Researcher: The site on this FCD domain-containing protein from Erysipelotrichaceae is largely nonpolar helical surface, interrupted by polar and charged groups. How can a minibinder cover the greasy parts while giving those groups suitable partners?

Target: MSIALAAERADEAEIAKIRQCCNACADDIHNGSLHLQADIAFHSAIVEAAHNEVLVRITPMIHDGVGVFIDYQNHGQIEMTLQSHEAVCQAVETKNPDAAEKAMRAHMMHNQELIR

Starting binder: MSSPRSRRKRKRIAKLAVQLRRLEFKIVIINIVGRGDSPAGRAAVRSLERKLIKMLDKFLKVLR

The two are predicted to dock like this:
């Protein structure tokens, strides 16, 4: 078993699913549709691609809280949410850990600022 | 018309949900794009999992 293969757990199909979900969430936002379910699908696809048993078990348990903070996004800067999702998706597609960390940190800090 | 207590609770739920997602993503980065199977990577993931479970407990108590 190669350490390199184990460290890159997401396969091409899982990465394509993450991209598909990212695009679906962007479409919902652009159409003025509610994006809660697409946001859940996007983050669930990312969690599943990480192949971590703890994450798979707990991600559904926070969905009610996700609905609450999505309301803050809808009353705040939704365009920054779109940009953050795209940056996260690109960082995963390119397997770039520094880009992925930067993108998600910005995304989560933006969400925290909206809640203040 | 919501009360100050209800608004405070919603805000707490939202803050905890964001922090839970932040911890989830830190694990994701290690496993998808990092060195998740290295000894350092496994130790970092275990530490993050412990933090995540503690925060989940707080979150579930607030939801009740």
């Amino acid at each position: 078993m190669s350490i390199a293969l184990a460290a890159e757990r997401a396969d091409e199909a899982e990465i394509a699913k993450i991209r598909q979900c990212c695009n679906a969430c962007a479409d919902d936002i652009h159409n003025g549709s509610l994006h809660l379910q697409a946001d859940i699908a996007f983050h669930s696809a990312i969690v599943e691609a990480a192949h971590n048993e703890v994450l798979v078990r707990i991600t559904p348990m926070i969905h009610d809280g996700v609905g609450v903070f999505i309301d803050y996004q809808n009353h705040g800067q939704i365009e920054m949410t779109l940009q953050s999702h795209e940056a996260v998706c690109q960082a995963v597609e390119t397997k770039n850990p520094d880009a992925a960390e930067k993108a998600m940190r910005a995304h989560m800090m933006h969400n925290q600022e909206l809640i203040r | 018309m919501s009360s100050p207590r209800s608004r405070r609770k919603r805000k707490r739920i939202a803050k905890l949900a964001v922090q839970l997602r932040r911890l989830e993503f830190k694990i994701v980065i290690i496993n998808i794009v990092g060195r998740g199977d290295s000894p350092a990577g496994r130790a970092a993931v275990r530490s993050l999992e412990r933090k995540l479970i503690k925060m989940l407990d707080k979150f579930l108590k607030v939801l009740r």

Modeller: Its first helix makes most of the contacts, with support from the second. All structures and binding effects here come from predictions of the complex, not from measurement.

Researcher: What does A17V do in the first helix?

Modeller: The mutant ranks better and becomes the best design so far. The binder's Ala17 lies against target Gly65 and Phe69, and valine also reaches Val66. Glycine has no side chain, so it probably leaves a hollow that valine fills more fully.

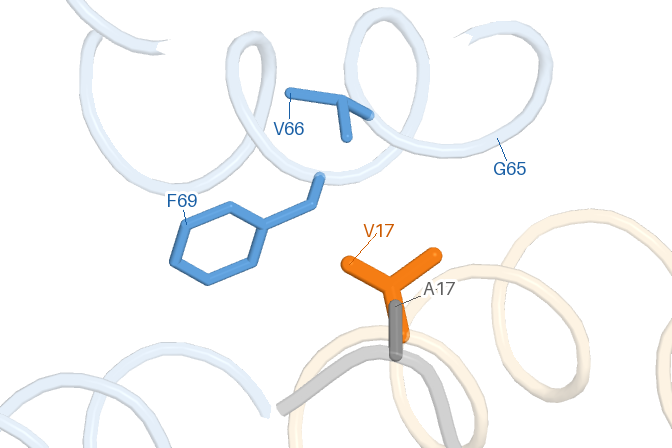
A17V beside target Gly65, Val66 and Phe69, with the old side chain gray, the new one orange and target residues blue. In every panel, a dashed line is a polar contact in that particular model; the text counts only contacts that most of the models share.

Researcher: And I32V, toward that helix's end?

Modeller: Computed binding holds steady, so isoleucine stays. Both side chains touch target Ala49 and Ala50, suggesting that isoleucine's extra carbon adds little.

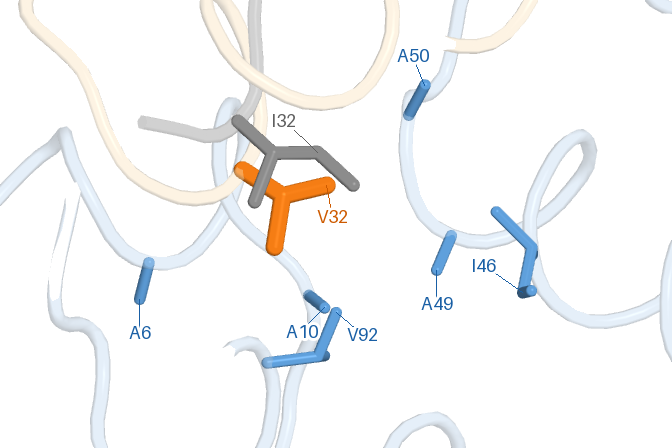
I32V near target Ala10, Ala49 and Ala50.

Researcher: What about E24T with I27N, midway along?

Modeller: The pair ranks far worse and is dropped. The binder's Glu24 had hydrogen-bonded to target Thr59 and rested against Leu55, while its Ile27 touched target Asn52 and Leu55. Shortening one and making the other polar could undo that patch, but the mutant has no reliable predicted placement to confirm this.

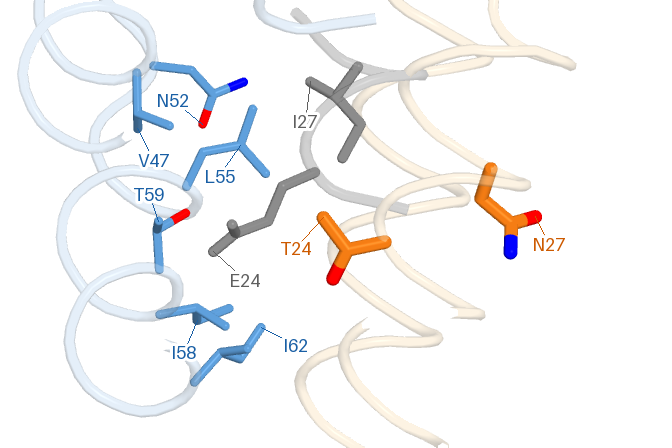
E24T and I27N near target Asn52, Leu55 and Thr59.

Researcher: How does V17L with E24R fare?

Modeller: It comes out far behind in the prediction, again with an uncertain binding arrangement, and neither mutation is kept. Leucine might crowd the space by target Gly65, or arginine might be a poor substitute for glutamate beside target Thr59. Their effects cannot be separated.

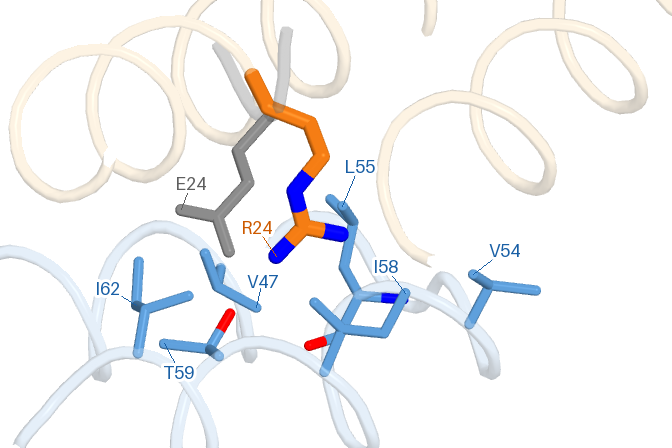
E24R, laid onto the earlier design's pose, near target Leu55, Thr59 and Ile62.

Researcher: What happens with N31I?

Modeller: The ranking is about the same, and asparagine remains. Isoleucine keeps the contact with target Ala50 and adds Asn52, but the binder's Ile27 loses its own contact with Asn52. That may amount to an even trade.

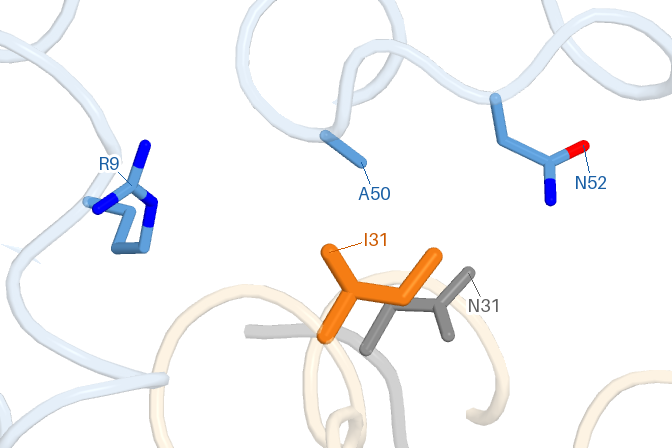
N31I near target Arg9, Ala50 and Asn52.

Researcher: And I13V together with I30N?

Modeller: The mutant is level with the best design so far and is not adopted. At binder position 13, valine still touches target Val68 but no longer Gly65. Neither residue at position 30 makes lasting contact with the target, which may explain why a polar group is tolerated there.

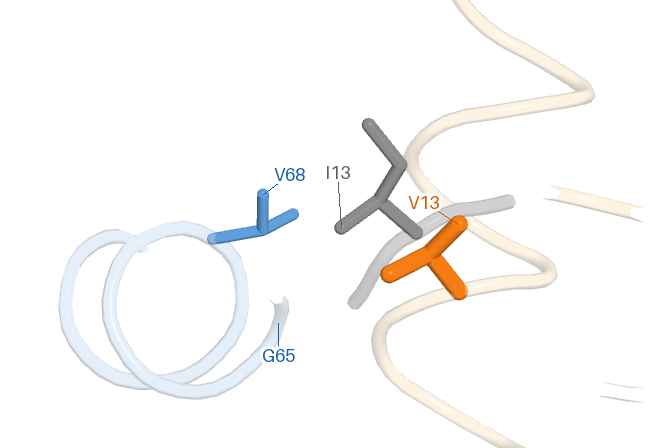
I13V beside target Gly65 and Val68.

Researcher: What about G34S in the loop, with I53M in the second helix?

Modeller: Predicted binding is essentially unchanged, so both are left out. Serine grazes target Ile3, where glycine had no persistent contact. Methionine rests against target Ile58, which isoleucine only brushed. These peripheral additions seem to count for little.

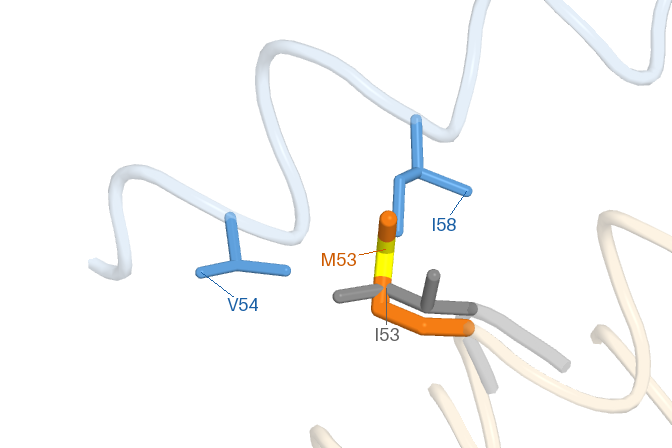
I53M near target Val54 and Ile58.

Researcher: Back in the first helix, what does K15Y do?

Modeller: It ranks about the same, and lysine stays. Lysine's long carbon chain lies against target Ile115, whereas tyrosine scarcely reaches it. An aromatic ring does not automatically bring more packing.

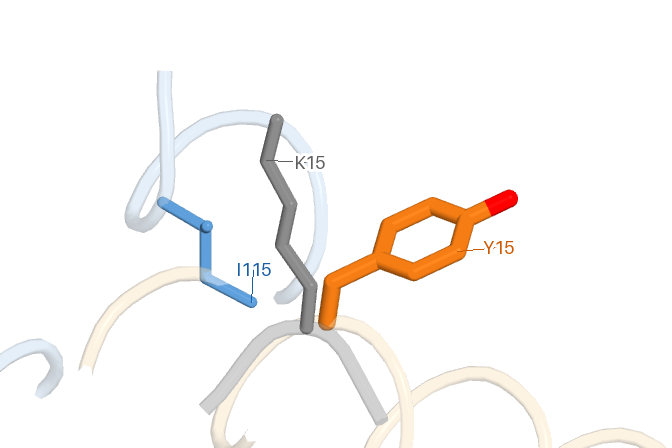
K15Y beside target Ile115.

Researcher: How about I29Y with N31E?

Modeller: Computed binding goes up, and both mutations join Val17 in the best design so far. The binder's Ile29 touched target Met104, while tyrosine lies against Ala100 and Glu101. At binder position 31, glutamate keeps asparagine's contact with target Ala50, and adds a salt bridge to Arg9 and a hydrogen bond to Asn52. An acid plausibly suits those polar neighbours, but either mutation could supply the gain.

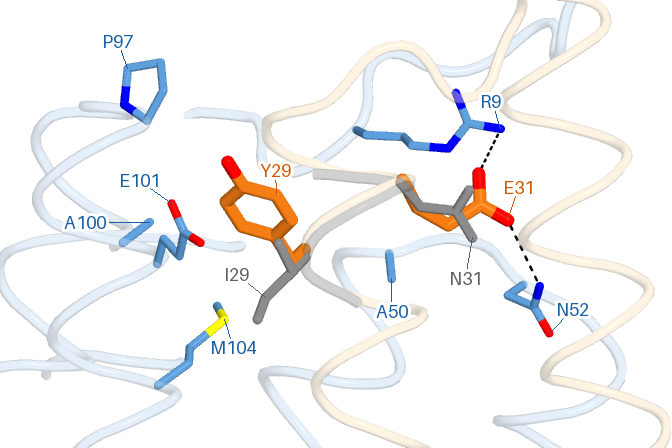
N31E and I29Y near target Arg9, Asn52, Ala100 and Glu101.

Researcher: What does L56F do in the second helix?

Modeller: This mutant ranks worse, so leucine is retained. Phenylalanine keeps leucine's contacts with target Ile58 and Met61 and adds Ile62. Farther away, the binder's Lys11 shifts from target Ile115 to Tyr72. The rigid ring may nudge the binder out of position, though the contacts give no clear explanation.

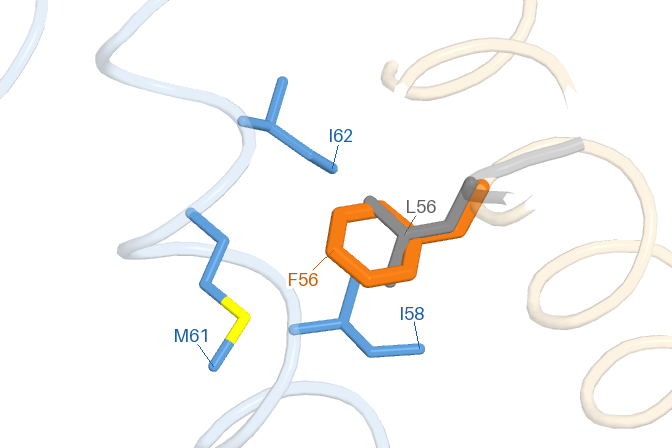
L56F beside target Ile58, Met61 and Ile62.

Researcher: And E24D combined with E31R?

Modeller: Computed binding goes down, and both glutamates stay. Aspartate keeps the charge and the contact with target Leu55 but loses the hydrogen bond to Thr59, probably for lack of reach. Arginine hydrogen-bonds to the backbone of target Ala50 and His51, giving up the bonds to Arg9 and Asn52. The binder's Arg10 also loses its salt bridge to target Asp71. Either mutation could be responsible.

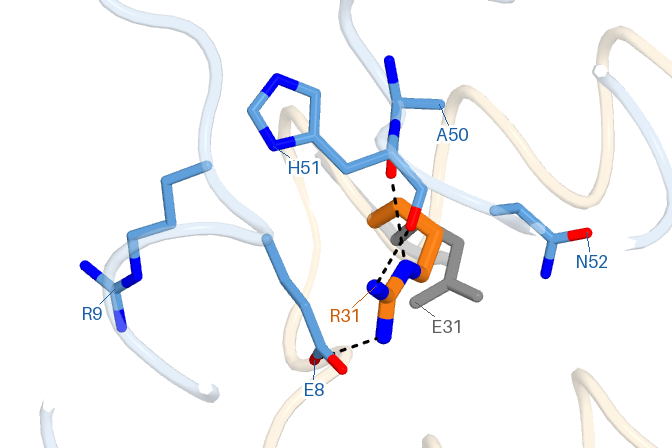
E31R near target Arg9, Ala50, His51 and Asn52.

Researcher: What happens with I32L?

Modeller: The ranking hardly moves, and isoleucine is kept. In the best design so far it touches target Ala10, Ala49 and Ala50, while leucine holds only Ala50. The salt bridge from binder Glu31 to target Arg9 disappears too, which suggests that this bridge is not essential.

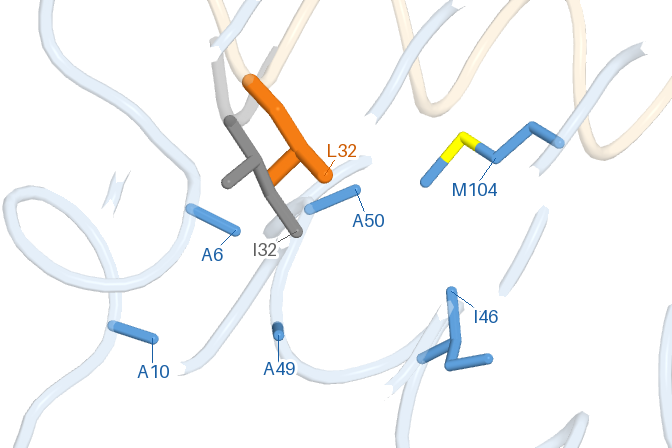
I32L near target Ala10, Ala49 and Ala50.

Researcher: And V33F, next door?

Modeller: It comes out ahead in the prediction and is carried forward. Valine touched only target Pro97, but phenylalanine spreads across Val92, Lys95, Asn96, Pro97 and Ala100. The binder's Tyr29 also gains a hydrogen bond to the backbone of target Pro97. The ring appears to cover a patch around this target loop that valine was too small to span.

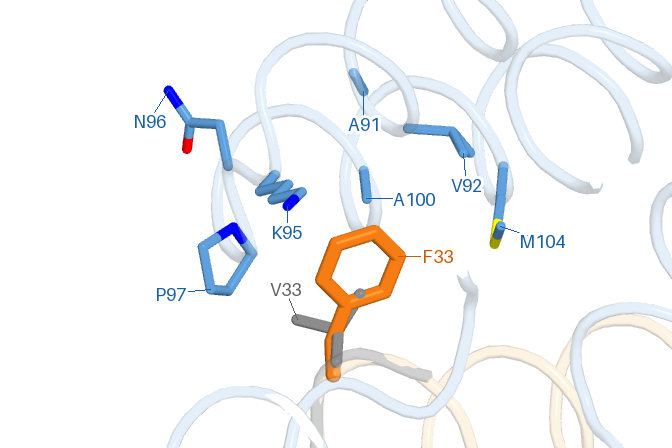
V33F beside target Val92, Lys95, Asn96, Pro97 and Ala100.

Researcher: How does I13V do alone on this design?

Modeller: There is no real change in predicted binding, so isoleucine remains. As before, valine keeps target Val68 and lets go of Gly65, so that contact seems dispensable at this position.

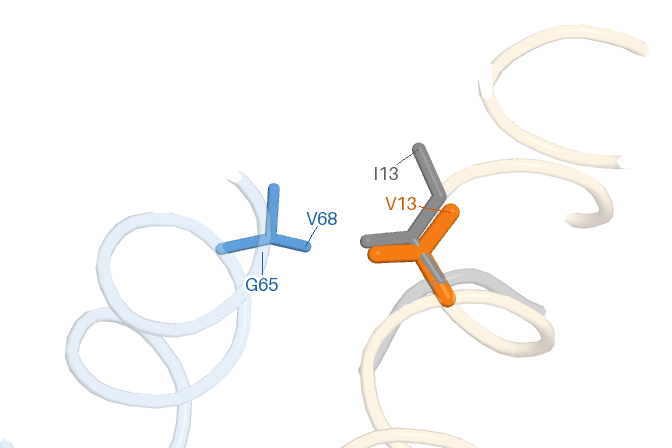
I13V next to target Gly65 and Val68.

Researcher: What about R7P, early in the first helix?

Modeller: The mutant ranks about the same and is not taken up. Neither residue stays in touch with the target. Proline often disrupts helices, but it is generally easier to accommodate near their beginning, which may apply here.

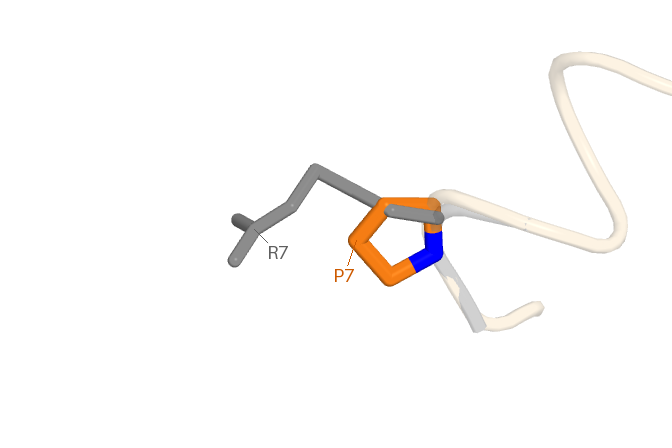
R7P, with no target residue close enough to be drawn.

Researcher: And E24S with F25D?

Modeller: The pair comes out behind in the prediction and is set aside. Serine loses glutamate's hydrogen bond to target Thr59 and only skims Val47 and Leu55. The binder's Phe25 sat among target His43, Ile46, Met104, His107 and Met108, whereas aspartate just grazes Met104 and His107. Replacing a ring with a small charged group in this largely nonpolar pocket is probably costly, though serine may share the blame.

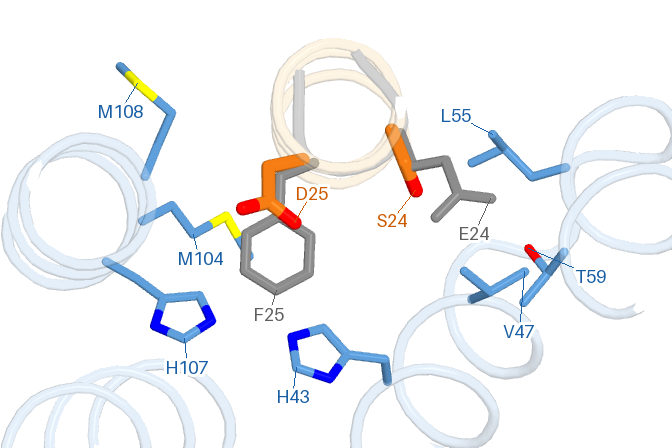
F25D and E24S near target His43, Leu55, Thr59, Met104 and His107.

Researcher: Which design is best overall?

Modeller: The one carrying A17V, I29Y, N31E and V33F. It ranks far better than the start, and its interface is predicted with confidence.

Final binder: MSSPRSRRKRKRIAKLVVQLRRLEFKIVYIEIFGRGDSPAGRAAVRSLERKLIKMLDKFLKVLR

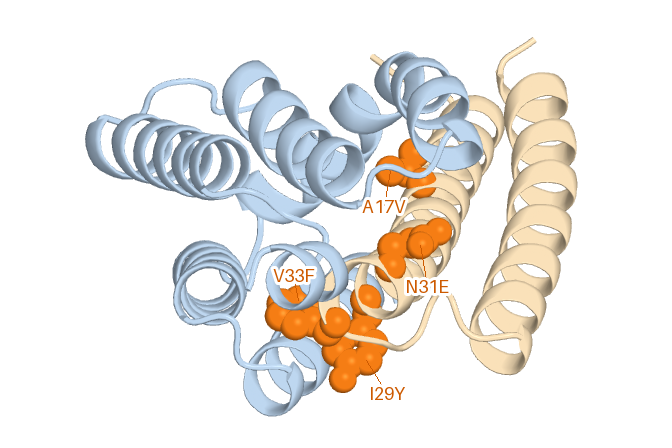
The whole final complex, with the target pale blue, the binder pale orange and side chains that differ from the start as orange spheres.

Researcher: What does this target want from a binder?

Modeller: The predictions favor nonpolar side chains sized to each patch. The clearest cases are valine at binder position 17, over target Gly65 and Val66, and phenylalanine at 33, beside target Pro97. They also favor keeping the binder's Phe25 in the pocket by target Met104, its Ile27 against target Leu55, and its Leu56 against target Ile58 and Met61.

Among polar groups, they favor glutamate at binder position 24, reaching target Thr59. Every mutant replacing it ranks worse, although each carries another mutation. Binder Tyr29 and Glu31 are favored as a pair, and in the final model they hydrogen-bond to the target's Pro97 backbone and Asn52, respectively, without the Arg9 salt bridge. Binder Arg10 and Arg21 pair with target Asp71 and Asp39, but neither is tested by mutation.

The substitutions tried at binder positions 7, 13, 15, 30, 32, 34 and 53 make little predicted difference. The predictions argue against phenylalanine at 56 and, less certainly, against shortening Glu24, reversing the charge at 24 or 31, or putting an acid in place of Phe25.